# Mutating a nanobody against an ACT domain-containing protein

The target is an ACT domain-containing protein from Actinomycetes, possibly one domain of it: RASQGEFGPDAVNVQAGGVVAEDVRPLLPLAEKLGRAFTAVAGGVAASVTVEVRGEIVSHEVSVLKLAATKGLFSSVVEEQVTYVNAPHLAAERGVEVTLAALAETADQPTLVTVRGALPDGRTVSVSGTVTQSGARDVLKLTEVDGFDVEIGAEGILLFLRYADRPGVVGTVGTLLGESGINIAAMQVARREAGGETLMTLTVDQALGADLLTSAAESIGATAASAADLRDE

The binder starts as this 115-residue nanobody: QVQLQESGGGLVQPGGSLRLSCAASGSINSGDILGWYRQPPGKQREWVATISSGINFGYADSVKGRFAISRDNAKNTVYLQMNDLKPEDTAVYYCNAALGGRESWGQGTQVTVSS

Numbering is sequential along each chain, not an antibody scheme. The target site includes the Gly43 to Ala47 loop, Leu119 to Asp121, and the surroundings of Arg94 and Ala225. All structures and binding effects here are computed, and none has been tested experimentally.

Each trial mutates the best binder so far, called the reference. Mutated residues belong to the binder, and their contact partners to the target.

## Isoleucine 33 to phenylalanine

Problem: Ile33, in CDR1, rests against target Gly44 and Pro120. Does phenylalanine strengthen, weaken or preserve binding?

Solution: It strengthens binding, by this estimate, and joins the reference. Phe33 keeps those contacts and adds Ala42, Gly43, Val45 and Leu119, although binder Thr50 stops packing against Asp121. The ring probably fills the nonpolar space between these target segments better.

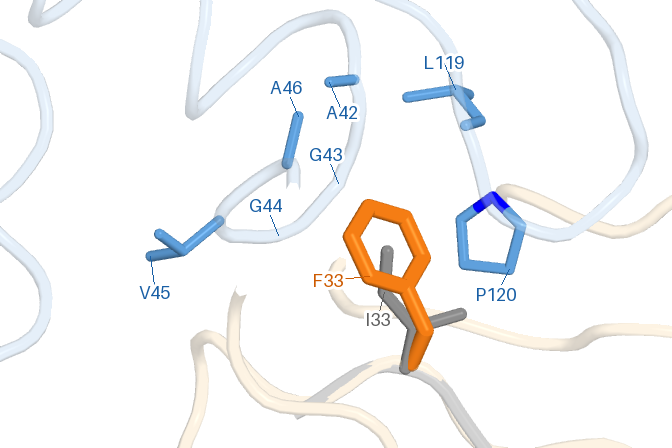
Isoleucine 33 (gray) to phenylalanine (orange), with target residues (blue) including Val45, Leu119 and Pro120. Dashes in these pictures mark polar contacts in a single prediction; the text counts only contacts that most of the models share.

## Phenylalanine 33 to valine, phenylalanine 57 to serine

Problem: Phe33 bridges those segments, while Phe57, in CDR2, grazes target Thr223. Is this pair of mutations a good or bad idea?

Solution: A bad idea; predicted binding drops sharply. No reliable pose emerges. Losing the Phe33 ring is a plausible cause, but neither mutation is isolated.

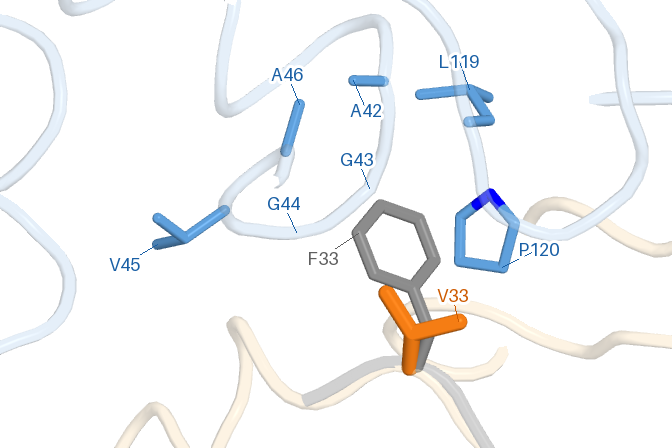
Phenylalanine 33 to valine, overlaid on the earlier pose, with target Val45, Leu119 and Pro120.

## Isoleucine 55 to leucine, glycine 100 to arginine

Problem: Ile55 touches target Thr214, Ala217 and Ala225. Backbone hydrogen bonds join it to Ala225, and CDR3's Gly100 to Val45. True or false: these mutations strengthen binding.

Solution: False; modeled binding is much weaker. The binder cannot be placed with confidence. Arginine may crowd the close backbone pairing, though leucine could also contribute.

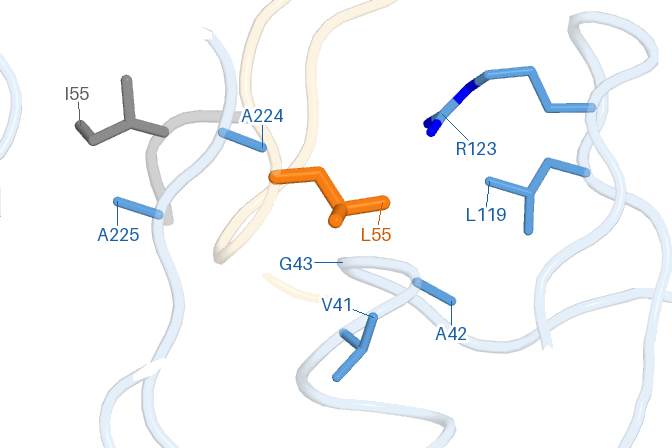
Isoleucine 55 to leucine, overlaid on the earlier pose, with target Val41, Ala224 and Ala225.

## Glycine 101 to serine

Problem: Gly101 shares a backbone hydrogen bond with target Arg94. Does serine improve complementarity?

Solution: No, predicted binding is about the same, so glycine stays. Ser101 keeps that bond, touches Gly95 and hydrogen-bonds to its backbone, while binder Ile55 loses contact with Ala217. Gain and loss may cancel.

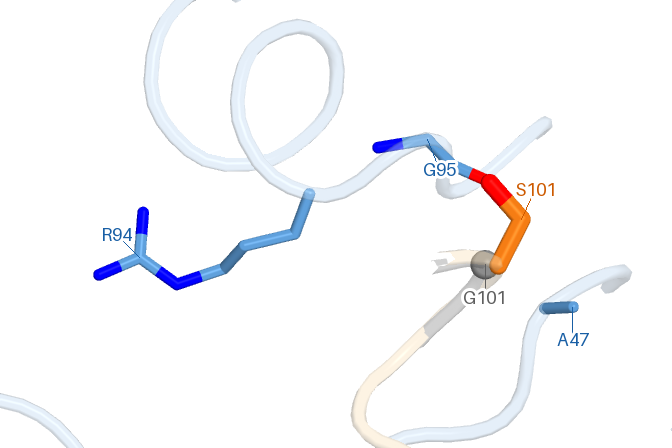
Glycine 101 to serine, with target Ala47, Arg94 and Gly95.

## Glycine 31 to arginine, serine 52 to histidine

Problem: Gly31 bonds backbone to backbone with target Val45, and Ser52 lies against Gly43. Does this variant enhance binding?

Solution: No, it greatly reduces computed binding. The pose is uncertain. Histidine may be too bulky beside the target loop, or arginine may repel target Arg94.

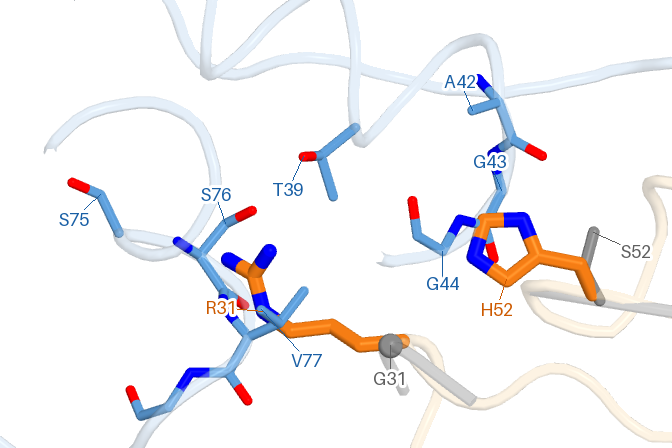
Glycine 31 to arginine and serine 52 to histidine, overlaid on the earlier pose, with target Gly43, Gly44 and Val77.

## Leucine 99 to valine

Problem: Leu99 contacts target Val45 and Arg94. Does valine strengthen, weaken or preserve binding?

Solution: It roughly preserves binding, by this estimate, and the reference keeps leucine. The shorter Val99 reaches only Val45, suggesting that packing against Arg94 from here matters little.

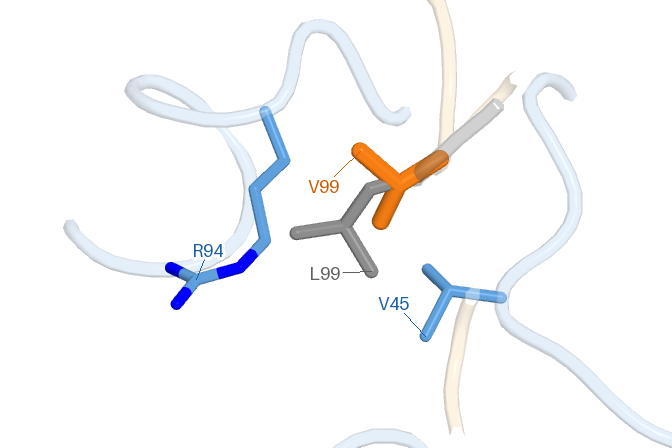
Leucine 99 to valine, with target Val45 and Arg94.

## Serine 52 to lysine, phenylalanine 57 to leucine

Problem: Ser52 sits against target Gly43, and Phe57 brushes Thr223. Good idea or bad idea for binding?

Solution: Bad idea; expected affinity falls steeply. No dependable pose is found. Both variants that enlarge position 52 fare poorly, hinting at limited room, but each carries another mutation.

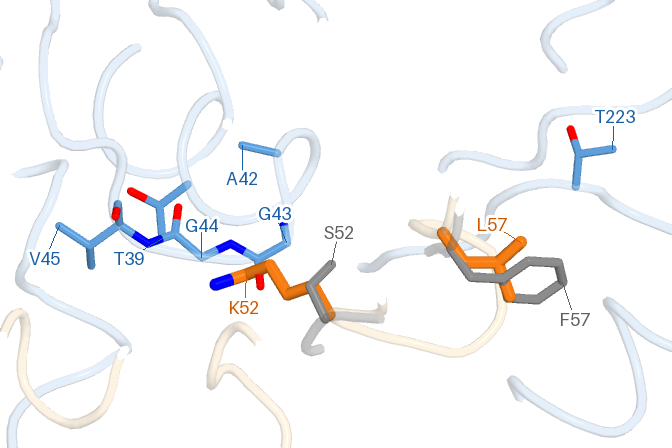
Serine 52 to lysine and phenylalanine 57 to leucine, overlaid on the earlier pose, with target Gly43 and Thr223.

## Phenylalanine 33 to asparagine, isoleucine 55 to leucine

Problem: Phe33 covers target Ala42 to Val45, Leu119 and Pro120; Ile55 meets Thr214, Ala217 and Ala225. True or false: these mutations strengthen binding.

Solution: False; predicted binding is far weaker. The binder's placement is unresolved. Small, polar asparagine probably suits this nonpolar patch poorly, although Leu55, shared with an earlier poor variant, remains suspect too.

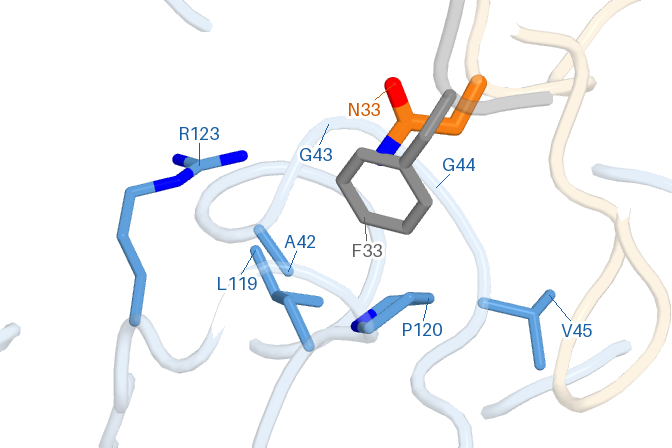
Phenylalanine 33 to asparagine, with target Val45, Leu119 and Pro120.

## Aspartate 32 to asparagine, arginine 102 to leucine

Problem: Asp32 skims target Gly43. Arg102 leans on Arg94 and hydrogen-bonds to the backbones of Glu93 and Arg94. Do these mutations improve complementarity?

Solution: Yes, modeled binding improves, and both enter the reference. Asn32 still only skims Gly43, and Leu102 lies against Arg94 without those hydrogen bonds. Removing a positive charge beside Arg94 may help, but the credit cannot be assigned to either mutation alone.

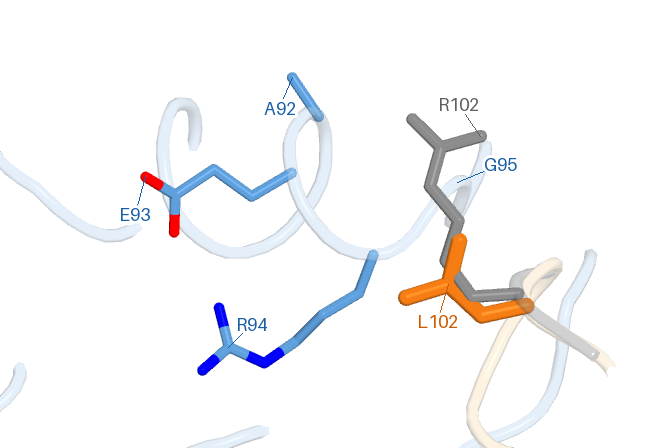
Arginine 102 to leucine, with target Glu93, Arg94 and Gly95.

## Glycine 101 to serine, beside Leu102

Problem: Gly101 now makes backbone hydrogen bonds with target Arg94 and Gly95. Does serine enhance binding in this setting?

Solution: No, predicted binding is essentially unaltered, and glycine stays. Ser101 keeps the Arg94 bond and touches Gly95, where its hydroxyl appears to substitute for the former backbone bond.

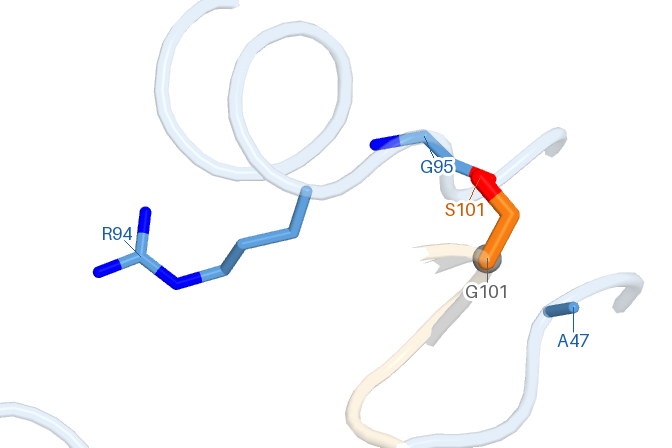
Glycine 101 to serine, with target Ala47, Arg94 and Gly95.

## Leucine 99 to arginine, glycine 101 to arginine

Problem: Leu99 touches target Val45 and Arg94, while Gly101 bonds to Arg94 and Gly95. Do the arginines strengthen, weaken or preserve binding?

Solution: They weaken it, by this estimate. Arg99 retains the Val45 contact but brings positive charge near Arg94. Arg101 meets Ala47 and Gly95 but loses the Gly95 bond, and binder Ile55 leaves Ala217. Repulsion is plausible, though either mutation could be responsible.

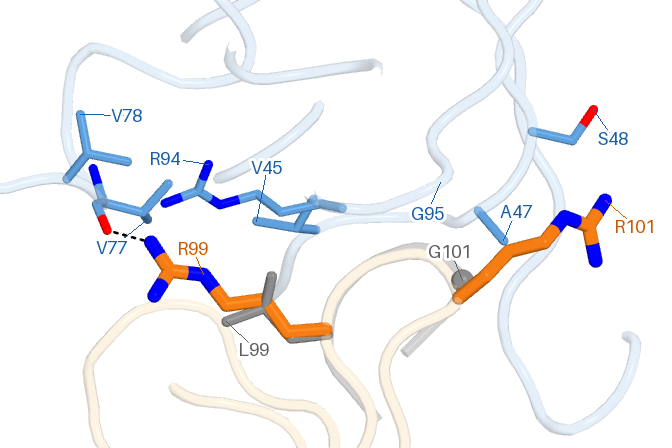
Leucine 99 and glycine 101 to arginine, with target Val45, Ala47, Arg94 and Gly95.

## Glycine 100 to tyrosine

Problem: Gly100 pairs its backbone with that of target Val45. Is tyrosine a good or bad idea?

Solution: A bad idea; computed binding drops heavily. No convincing pose remains. This lone mutation suggests that the position lacks room for bulk, or needs a backbone shape that favors glycine.

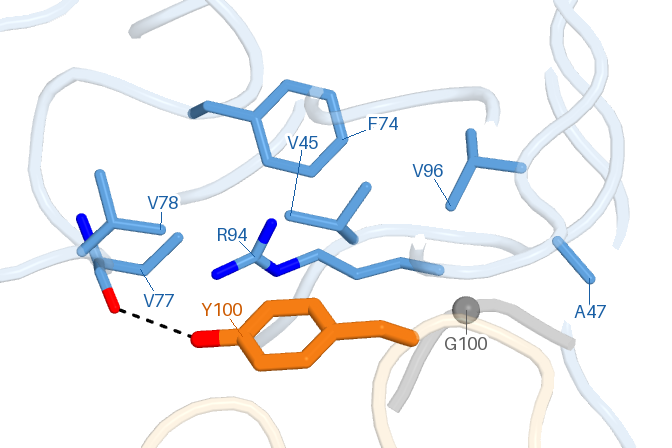
Glycine 100 to tyrosine, overlaid on the earlier pose, with target Val45, Phe74 and Val78.

## Glycine 31 to glutamate, glycine 58 to asparagine

Problem: Gly31 has its backbone bond to target Val45, while Gly58 makes no lasting contact. True or false: these mutations strengthen binding.

Solution: True, predicted binding improves, and both join the reference. Glu31 keeps the bond, packs against Val45 and Val77, and forms a salt bridge with Arg94. Asn58 hydrogen-bonds to Asp121. Elsewhere, binder Ser52 gains a bond to the Ala42 backbone, and binder Leu99 leaves Val45. The new polar pairings probably help, though their separate shares are unknown.

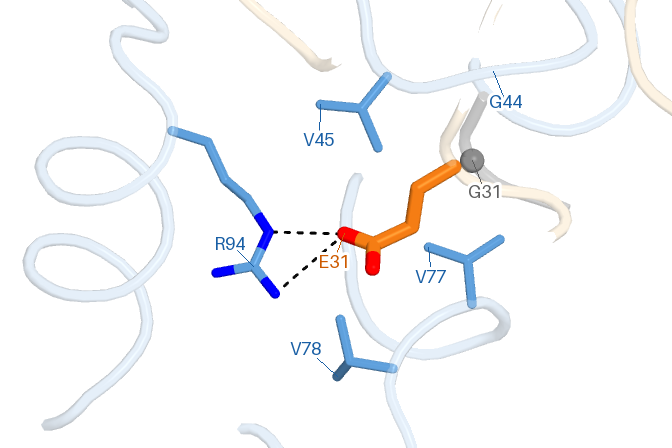
Glycine 31 to glutamate, with target Val45, Val77 and Arg94.

## Glycine 101 to tyrosine

Problem: Gly101 holds the backbones of target Arg94 and Gly95. Does tyrosine improve complementarity?

Solution: No, modeled binding worsens greatly. Tyr101 rests on Ala47 and Gly95 and keeps the Arg94 bond, but loses the Gly95 bond. Like arginine and unlike serine, it supplies no replacement. That may contribute, but the contacts do not fully explain so large a drop.

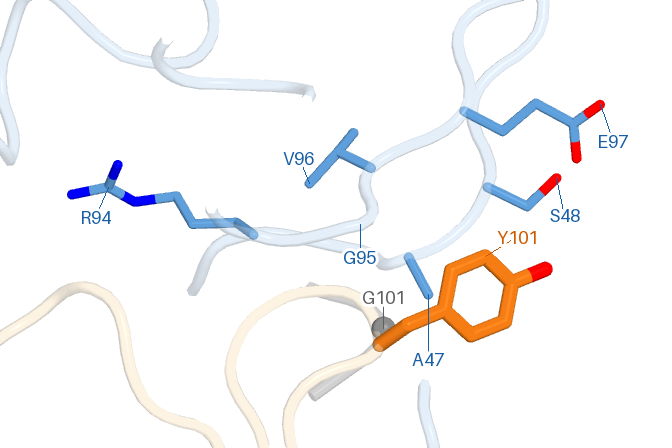
Glycine 101 to tyrosine, with target Ala47, Arg94 and Gly95.

## What this target wants from a binder

The best design carries Glu31, Asn32, Phe33, Asn58 and Leu102. Its interface is confidently modeled, and it is predicted to bind far better than the start.

Its sequence: QVQLQESGGGLVQPGGSLRLSCAASGSINSENFLGWYRQPPGKQREWVATISSGINFNYADSVKGRFAISRDNAKNTVYLQMNDLKPEDTAVYYCNAALGGLESWGQGTQVTVSS

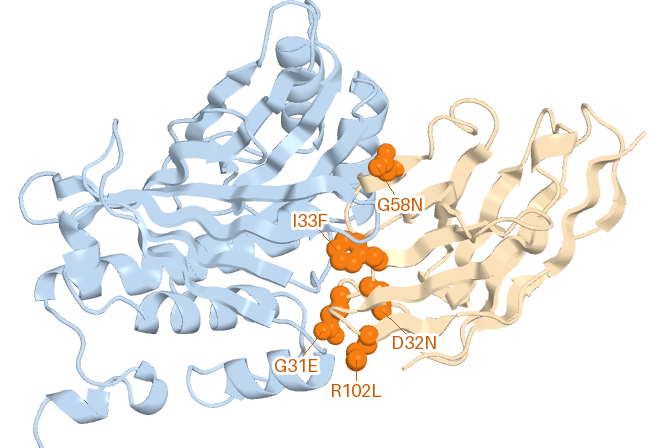
The whole complex, with the target pale blue, the binder pale orange and the mutated side chains as orange spheres.

The predictions favor an aromatic ring at binder position 33, between the target's Gly43 loop and Pro120, the only gain traced to a single mutation. They also favor, as pairs, acidic Glu31 facing target Arg94 with polar Asn58 facing target Asp121, and neutral Asn32 with nonpolar Leu102.

Binder positions 31, 53, 55, 100 and 101 carry backbone hydrogen bonds to the target. The predictions favor glycine at 100 and glycine or serine at 101, and accept leucine or valine at 99. They argue against bulk at 100 and 101. Less certainly, because the mutations come in pairs, they also discourage enlarging binder Ser52, shrinking Phe33, replacing Ile55 or Phe57, and placing positive charge near target Arg94.